User: The target is a DUF2285 domain-containing protein from Alphaproteobacteria.

Target sequence: MSDPADVPGEHIPLDTAELTDYDRAHFKHYIMMLDGDAAGASWQEIMRIVFQVDPDADPARCKRRFDAHLSRARWMTRKGYKQLLDEHR

Starting antibody Fv, with heavy (HC) and light (LC) chains each numbered sequentially: VH: EVQLVESGGGLVQPGGSLRLSCAASGFTDGISSYHWVRQAPGQGLEWVAYIMDVPDDISYADSVKGRFTISADTSKNTAYLQMNSLRAEDTAVYYCARLVYYDTSDGPIVPMFYWGQGTLVTVSS VL: DIQMTQSPSSLSASVGDRVTITCRASQSILNGLAWYQQKPGKAPKLLIYSASKLQSGVPSRFSGSRSGTDFTLTISSLQPEDFATYYCQQYIVASPSLTFGQGTKVEIK

This is the structural model for those sequences.
């Protein structure tokens, strides 16, 4: 594997106050994660479906990726989406 | 109080056109999408089209593809359905629906669907 | 496209009966399913969102559940006002299609 950046969900989104290009590219993934979380789906099921990964292959790493992406998805709802709206006018 | 109000329905001849509007009010800012859903007399609900204006994401049912165009004006909180080349089979009550994601503060962020009361489109000679 | 297979198409039940309606998605939609009630001449009314969450103002006799791609609406004790047609709908934004089940008419018997 030459570059993890080419595999969806392999990166941890930046914990920053500003909307990033990673966020724009993963907006639908964030929405699907919010849907699953709202209904109590397990983090394993969410990661398997949304990012098409095997959560059992490296559970600790996969859980850290899940937590970071879900946290960012929530930030999108609270702050990031308004920045996206402002860009479109 | 949140509200969706459809307008623009009416009687039109086959081959004609109509433009439906769905005006949203009382909603807070947030992730949302607009949907059009129709119901022919005595029939079930049929999804017609979807738009998330930000980011731009649009989809249509096969039965209307190429004839109907969904759009939205985020600054006016309004979605539109332009219906062209209308057929008798398009006769239905057309509902606007909006999916909104709420931050509940103490729990998960929750998707909620809201529906308008519908507007009747009749395609008849 | 995601197909939603709803069953039964109709059922007859008495007041007080437990009623169960099912929908199956042709592929995983996580919890992206809603249940609606519709009475003649009225707009659909949301009952259950996110597969199992009860909408505000909906009686607690209504419940929803998910097992994989199978979804169930249950009315624990049918009331006179529950005679209506019920629809499931998948609504995940990331899905390329948004579809309804064909509906289940619940009739008094």
């Amino acid at each position: 594997m030459s570059d993890p950046a080419d595999v969806p969900g392999e990166h941890i989104p930046l914990d920053t106050a500003e909307l990033t290009d990673y966020d724009r590219a993963h907006f639908k993934h964030y929405i699907m994660m919010l849907d699953g979380d709202a209904a109590g789906a397990s983090w394993q099921e969410i990661m398997r479906i949304v990012f098409q990964v095997d959560p059992d292959a490296d559970p600790a790493r996969c859980k850290r990726r899940f937590d970071a992406h879900l946290s960012r998805a929530r930030w999108m709802t609270r702050k990031g989406y308004k920045q996206l709206l402002d860009e479109h006018r | 109080e949140v509200q969706l109000v459809e307008s623009g329905g009416g009687l039109v001849q086959p081959g004609g056109s109509l433009r439906l509007s769905c005006a949203a009010s009382g909603f807070t800012d947030g992730i949302s999408s607009y949907h059009w859903v129709r119901q022919a007399p005595g029939q079930g609900l049929e999804w017609v089209a979807y738009i998330m204006d930000v980011p731009d994401d649009i989809s249509y049912a096969d039965s209307v593809k190429g004839r109907f165009t969904i759009s939205a004006d985020t600054s006016k909180n309004t979605a539109y359905l332009q219906m062209n080349s209308l057929r008798a089979e398009d006769t239905a009550v057309y509902y606007c629906a909006r999916l909104v994601y709420y931050d509940t503060s103490d729990g998960p962020i929750v998707p909620m669907f809201y529906w308008g009361q519908g507007t009747l489109v009749t395609v008849s000679s | 496209d995601i197909q939603m297979t709803q069953s039964p198409s109709s059922l007859s039940a008495s007041v007080g009966d437990r009623v169960t309606i099912t929908c199956r998605a042709s592929q995983s939609i996580l919890n992206g399913l809603a249940w609606y009630q519709q009475k003649p001449g009225k707009a659909p009314k949301l009952l259950i969102y996110s597969a199992s969450k009860l909408q505000s103002g909906v009686p607690s006799r209504f419940s929803g559940s998910r097992s994989g791609t199978d979804f169930t609406l249950t009315i624990s004790s049918l009331q006179p006002e529950d005679f209506a047609t019920y629809y499931c709908q998948q609504y995940i934004v990331a899905s390329p299609s948004l579809t309804f089940g064909q509906g289940t008419k619940v009739e008094i018997k």

Expert: All structures and effects on binding described here are computed predictions, not measurements.

User: What do HC Val54Met, HC Pro108Met and LC Lys53Asp do?

Expert: HC Val54 rests against the target's Leu84, Leu85 and His88 and makes a backbone hydrogen bond to its Tyr81. HC Pro108 touches target Asp37 and Ala38, and LC Lys53 bonds to the Ala38 backbone. The design is predicted to bind more weakly. Both methionines keep the packing, but the hydrogen bonds disappear, which may contribute.

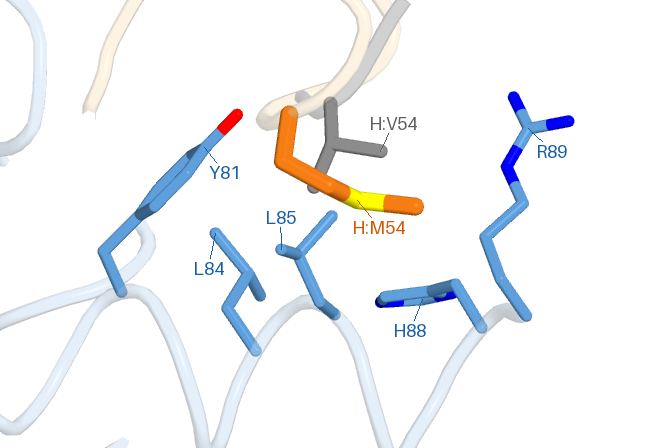
HC Val54Met near target Tyr81, Leu84, Leu85 and His88, with the old side chain gray, the new orange and the target blue. These views use one predicted model apiece and draw its polar contacts as dashes; a bond that most other predictions lack is treated as absent in the text.

User: What about HC Tyr101Asn, LC Ser50Glu and LC Ala94Val?

Expert: HC Tyr101 packs against target Ile31, Leu34 and Asp35, hydrogen bonding to the last. LC Ser50 touches target Ala39, and LC Ala94 target Met32. This design comes out behind in the prediction. The pose shifts, the asparagine reaches only Ile31, and the glutamate sits near Asp35, so lost packing and charge repulsion are both plausible causes.

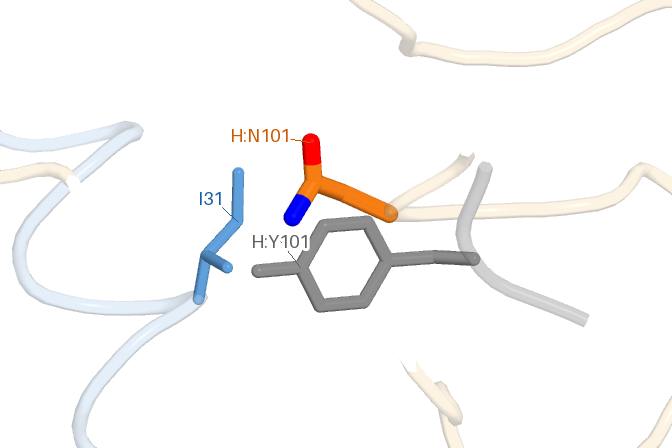
HC Tyr101Asn by target Ile31, with the old binder overlaid on the new pose.

User: And HC Pro55Tyr, LC Asn31Ile and LC Ser50Phe?

Expert: HC Pro55 lies on target Phe27, while both LC residues contact target Ala39. The combination is predicted to destabilize the complex. The rings add contacts, tyrosine with Leu84 and phenylalanine with Asp35 and Ala38, but the isoleucine leaves Ala39. That patch may suit small polar neighbors better than hydrophobic bulk.

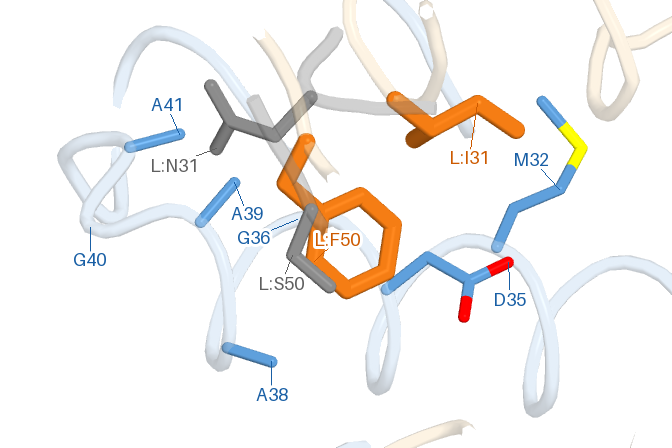
LC Asn31Ile and Ser50Phe near target Asp35, Gly36, Ala38 and Ala39.

User: How do HC Asp53Glu, HC Tyr101Phe and LC Ser50Gly fare?

Expert: HC Asp53 has no lasting contact, HC Tyr101 spans target Ile31, Leu34 and Asp35, and LC Ser50 meets Ala39. The set is predicted to be damaging. The glycine loses contact, and the phenylalanine keeps only Ile31. Without a hydrogen bond donor, the ring may settle less well beside Asp35.

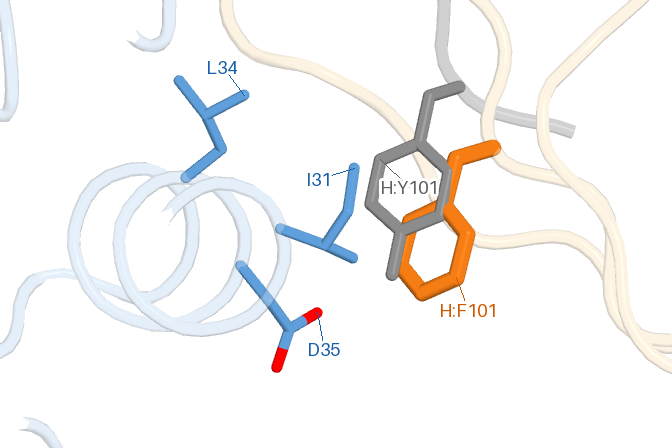
HC Tyr101Phe with target Ile31, Leu34 and Asp35.

User: What happens with HC Gly30Ser, Tyr102Glu and Pro108Lys?

Expert: HC Gly30 grazes target Tyr81, HC Tyr102 makes no stable contact, and HC Pro108 lies against target Asp37 and Ala38. The design is predicted to bind more tightly and becomes the parent. The serine still grazes Tyr81, the glutamate stays clear, and the lysine only brushes Asp37. Charge attraction there could help, but the contacts do not really explain the gain.

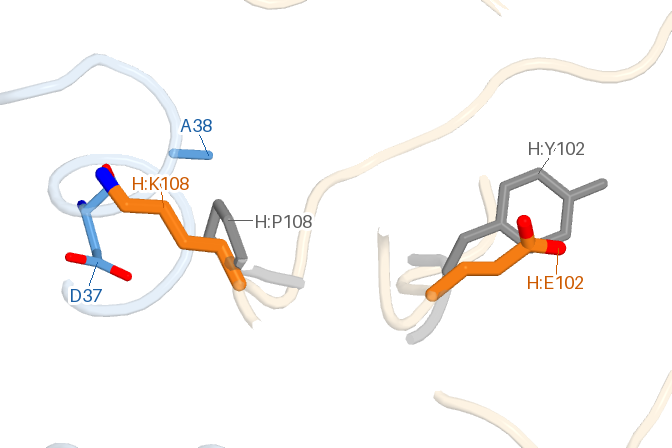
HC Pro108Lys and Tyr102Glu, shown with target Asp37 and Ala38.

User: On that parent, what about HC Ile31Tyr, HC Tyr101Ile and LC Leu30Phe?

Expert: HC Ile31 nestles among the target's Phe27, Ile31, Met76, Thr77 and Tyr81. HC Tyr101 holds Ile31, Leu34 and Asp35, and LC Leu30 touches Ala41. The design falls far behind in the prediction. The phenylalanine gains contacts, but the new tyrosine loses Met76 and Thr77, and the isoleucine loses Leu34 and Asp35. Those central losses probably outweigh the added packing.

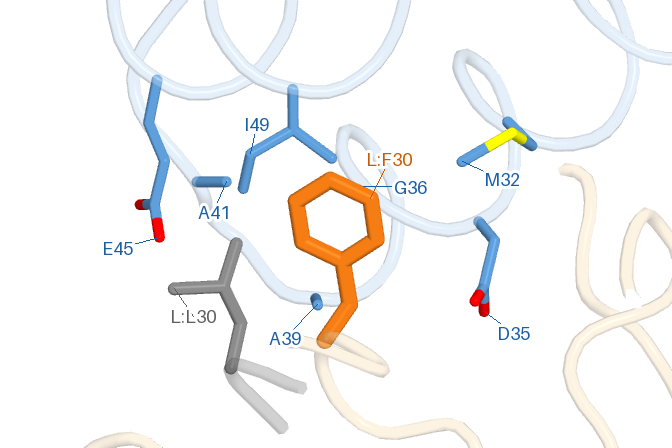
LC Leu30Phe near target Gly36, Ala41, Glu45 and Ile49, with the old binder overlaid on the new pose.

User: And HC Tyr101Pro with LC Leu30Phe and Gly32Val?

Expert: HC Tyr101 bonds to target Asp35, LC Leu30 meets Ala41, and LC Gly32 skims Ala39. This is predicted to be severely damaging. The phenylalanine packs widely and the valine reaches Asp35, but the proline has no steady contact. Extra LC packing apparently cannot make up for the missing HC ring.

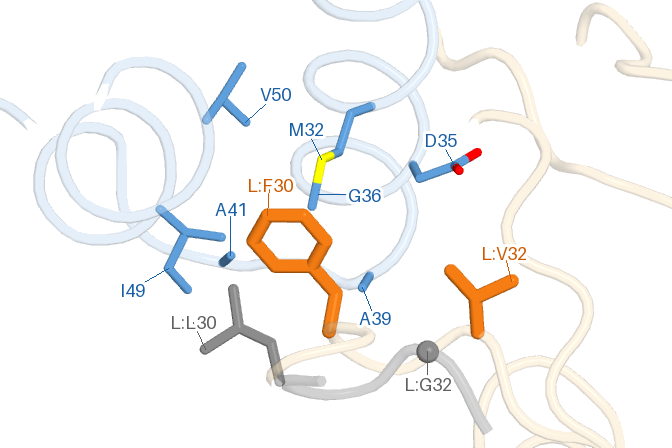
LC Leu30Phe and Gly32Val near target Met32, Asp35 and Ile49, with the old binder overlaid on the new pose.

User: What of HC Ile31Gln, HC Tyr101Gly and LC Leu30Ile?

Expert: The old HC residues cover the target's hydrophobic surface around Phe27, Ile31 and Leu34, and LC Leu30 contacts Ala41. The design is predicted to bind much more weakly. The glutamine loses Met76 and Thr77, the glycine loses contact, and the isoleucine moves to Ile49. The hydrophobic surface is likely left poorly covered.

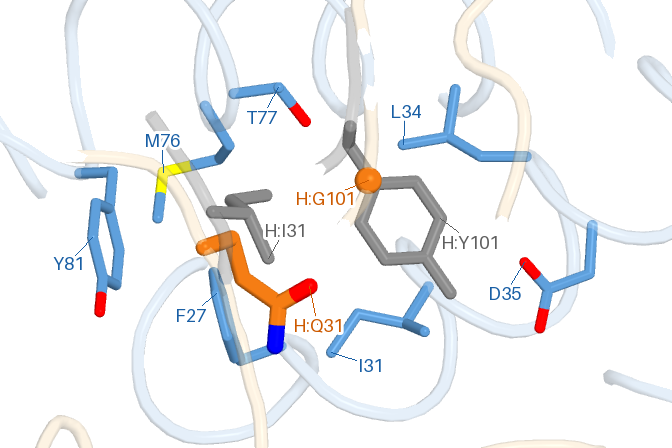
HC Ile31Gln and Tyr101Gly with target Phe27, Ile31, Leu34, Asp35 and Tyr81.

User: What do HC Ile31Tyr, Asp103Trp and Lys108Tyr do?

Expert: HC Ile31 sits between target Phe27, Thr77 and Tyr81, HC Asp103 forms a salt bridge with Arg78, and HC Lys108 brushes Asp37. The trio is predicted to destabilize the complex greatly. The pose shifts: HC Tyr31 touches only Phe27 and Leu84, the tryptophan meets Thr77 and Tyr81, and HC Tyr108 meets Ala38. Crowding and the lost salt bridge may both matter.

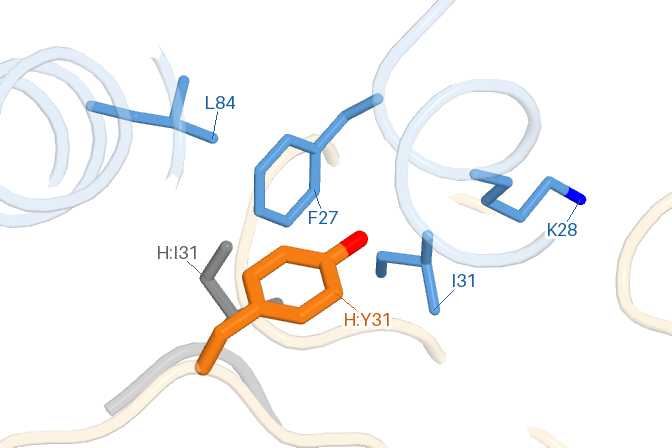
HC Ile31Tyr near target Phe27 and Leu84, with the old binder overlaid on the new pose.

User: How about HC Tyr101Trp, LC Leu30Trp and LC Gly32Asp?

Expert: HC Tyr101 contacts target Ile31, Leu34 and Asp35, LC Leu30 touches Ala41, and LC Gly32 grazes Ala39. These replacements are predicted to be tolerated, and the parent stays. HC Trp101 retains Leu34 and Asp35, unlike the earlier replacements there, which may be what counts. LC Trp30 packs broadly, perhaps offsetting the new aspartate's unfavorable closeness to Asp35.

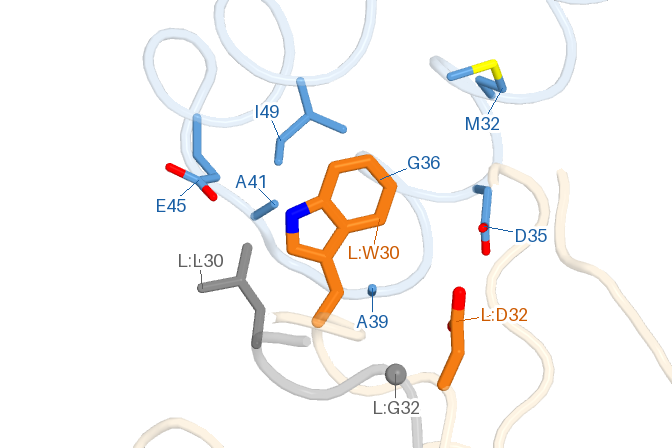
LC Leu30Trp and Gly32Asp near target Asp35, Ala39 and Glu45, with the old binder overlaid on the new pose.

User: And HC Asp29Asn, Ile31Leu and Ile109Tyr?

Expert: HC Asp29 touches target Leu85 and pairs with Arg89, HC Ile31 fills the site by Phe27, and HC Ile109 packs against Leu34, Arg74 and Thr77. The design comes out far behind in the prediction. The salt bridge vanishes, the leucine misses target Ile31 and Met76, and the tyrosine gives up Leu34 while bonding to Arg78. Shape may matter as much as hydrophobicity here.

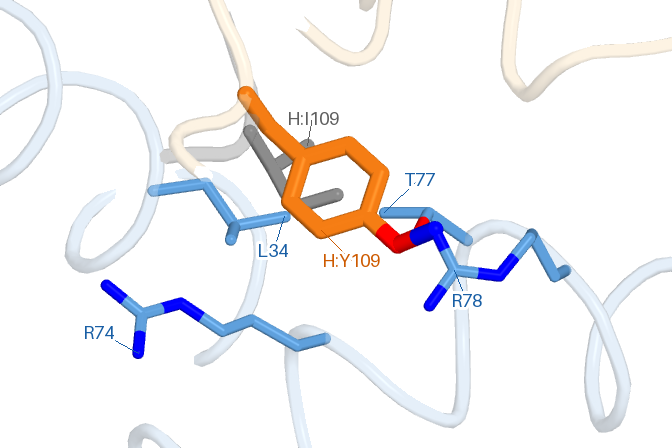
HC Ile109Tyr with target Leu34, Arg74, Thr77 and Arg78.

User: What about HC Ser30Met, HC Pro55Leu and LC Gly32Met?

Expert: HC Ser30 and LC Gly32 only skim target Tyr81 and Ala39, respectively, and HC Pro55 rests on Phe27. The design is predicted to bind more weakly. The leucine keeps Phe27 and the methionines reach Thr77 and Asp35, but LC Leu30 loses Ala41 and LC Ser50 loses a hydrogen bond to the Ala38 backbone. The added bulk may displace neighboring loops.

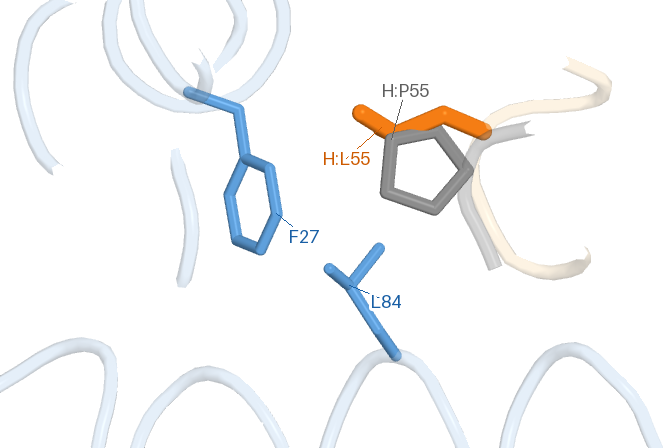
HC Pro55Leu beside target Phe27 and Leu84.

User: How do HC Ser30Gly, HC Val54Ile and LC Ile92Phe turn out?

Expert: HC Ser30 grazes target Tyr81, HC Val54 packs against Leu84, Leu85 and His88, and LC Ile92 touches Asp35. The set is predicted to be damaging. The HC contacts persist, but the phenylalanine moves to Met32, and the LC loses its Ala41 contact and Ala38 bond. That rearrangement is a possible cause.

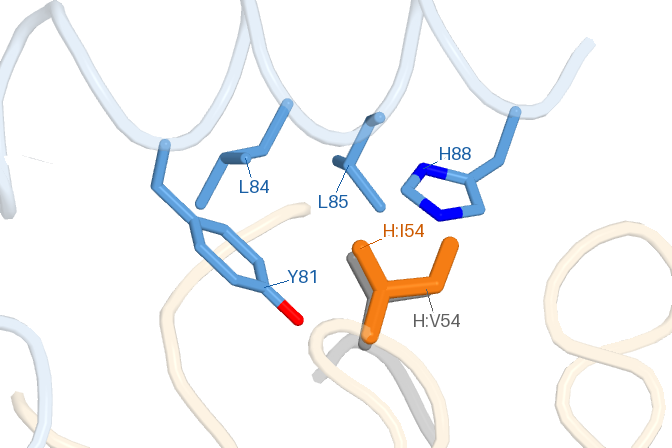
HC Val54Ile with target Tyr81, Leu84, Leu85 and His88.

User: And HC Val54Ile with LC Leu30Tyr and Ala94Lys?

Expert: HC Val54 lies along target Leu84, Leu85 and His88, LC Leu30 touches Ala41, and LC Ala94 has no lasting contact. This design is predicted to stabilize the complex and becomes the parent. The isoleucine keeps valine's contacts, and the lysine just grazes Met32. The tyrosine packs against Ala39, Ala41 and Glu45 and hydrogen bonds to Glu45, making it the likeliest contributor, though it is not tested alone.

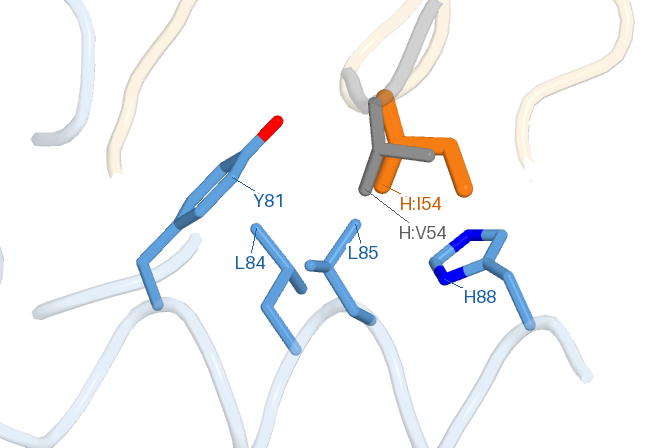
HC Val54Ile against target Tyr81, Leu84, Leu85 and His88.

User: What follows from HC Ile54Val, LC Ser50Asn and LC Val93Asp?

Expert: HC Ile54 sits by target Leu84, Leu85 and His88, LC Ser50 bonds to the Ala38 backbone, and LC Val93 touches Met32 and Asp35. The design comes out level in the prediction and is not kept. Valine and asparagine preserve their predecessors' contacts, suggesting they are fair substitutes. The aspartate loses contact at little apparent cost.

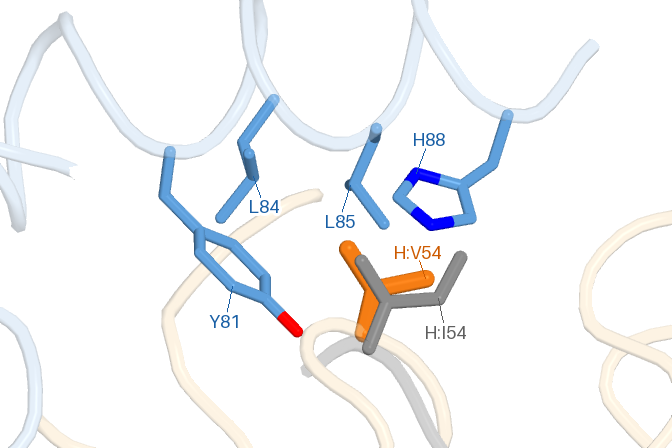
HC Ile54Val near target Tyr81, Leu84, Leu85 and His88.

User: What about HC Pro55Ile, HC Asp103Glu and LC Asn31Gly?

Expert: HC Pro55 meets target Phe27, HC Asp103 pairs with Arg78, and LC Asn31 packs against Ala39 with a bond between their backbones. The replacements are predicted to be tolerated, leaving the parent in place. The isoleucine adds Lys28, and the glycine only skims Ala39. The glutamate keeps the salt bridge, so charge probably matters more than length there.

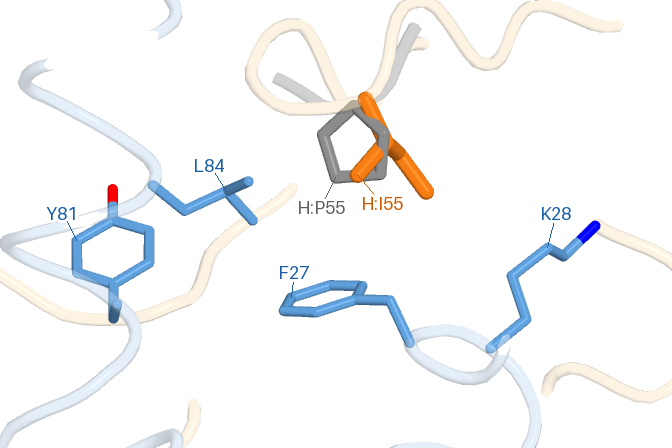
HC Pro55Ile with target Phe27, Lys28, Tyr81 and Leu84.

User: And HC Pro55Tyr, HC Pro111Gly and LC Gly32Ala?

Expert: HC Pro55 rests on target Phe27, HC Pro111 brushes Asp35 and Ala38, and LC Gly32 grazes Ala39. Predicted binding is about unchanged, so the parent stays. The tyrosine adds Leu84, the glycine loses contact, and the alanine still grazes Ala39. HC Ile54 loses its backbone bond to Tyr81, as in the previous design, so that bond appears dispensable.

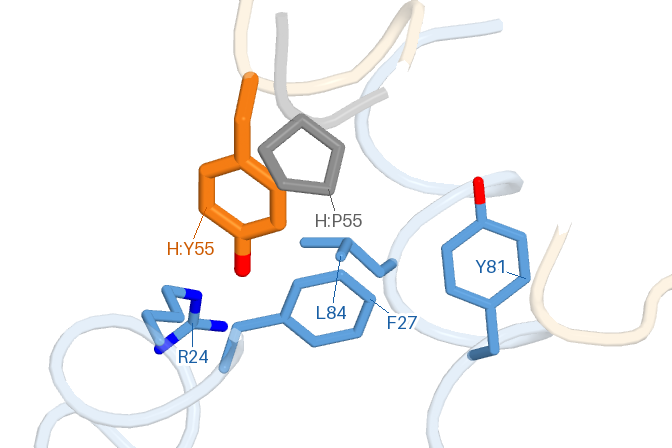
HC Pro55Tyr near target Arg24, Phe27, Tyr81 and Leu84.

User: What do HC Asp29Ser, HC Ser30Leu and LC Tyr30Phe do?

Expert: HC Asp29 touches target Leu85 and now pairs with Lys82, HC Ser30 skims Thr77 and Tyr81, and LC Tyr30 bonds to Glu45. The design is predicted to bind more weakly and is set aside. The leucine packs against Tyr81 and Lys82, and the phenylalanine against Glu45 and Ile49. The salt bridge and hydrogen bond are both gone, and either loss could explain the decline.

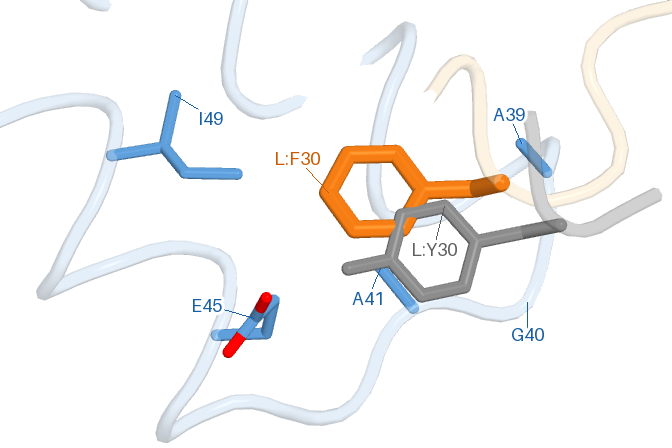
LC Tyr30Phe with target Ala39, Ala41, Glu45 and Ile49.

User: Which design is best overall?

Expert: The one carrying HC Gly30Ser, Val54Ile, Tyr102Glu and Pro108Lys with LC Leu30Tyr and Ala94Lys. It is predicted to bind much more tightly than the start, with a confidently modelled interface.

Its sequence: VH: EVQLVESGGGLVQPGGSLRLSCAASGFTDSISSYHWVRQAPGQGLEWVAYIMDIPDDISYADSVKGRFTISADTSKNTAYLQMNSLRAEDTAVYYCARLVYEDTSDGKIVPMFYWGQGTLVTVSS VL: DIQMTQSPSSLSASVGDRVTITCRASQSIYNGLAWYQQKPGKAPKLLIYSASKLQSGVPSRFSGSRSGTDFTLTISSLQPEDFATYYCQQYIVKSPSLTFGQGTKVEIK

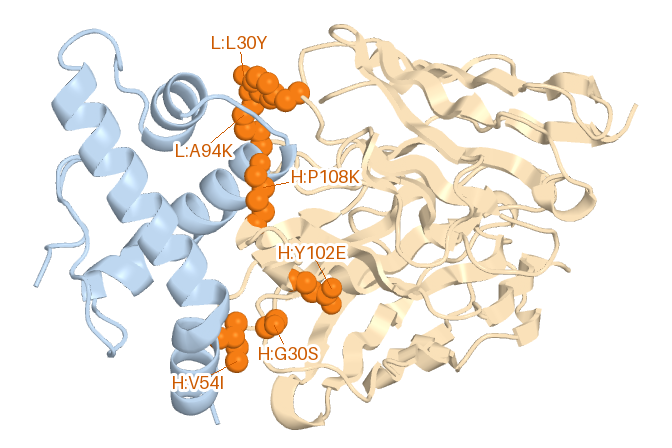
The final complex, with the target pale blue, the binder pale orange and changed side chains as orange spheres.

User: What does this target want from a binder?

Expert: The predictions favor hydrophobic coverage of its helices: isoleucine at HC 31 among target Phe27, Ile31, Met76 and Tyr81, isoleucine at HC 109 against Leu34, and valine or isoleucine at HC 54 by Leu84 and Leu85. HC 101 is best served by tyrosine, or possibly tryptophan, reaching both Leu34 and Asp35.

Around these, they favor acids at HC 29 and HC 103 facing the target's Lys82 and Arg78, tyrosine at LC 30 for Glu45, and serine or asparagine at LC 50 for the Ala38 backbone. Lysine at HC 108 near Asp37 may help, and HC 55 accepts several shapes.

They disfavor shrinking HC 101, reshaping HC 31 or HC 109, removing those acids, and adding bulk at HC 30 or LC 50. Because the replacements come in groups, each single preference remains an inference.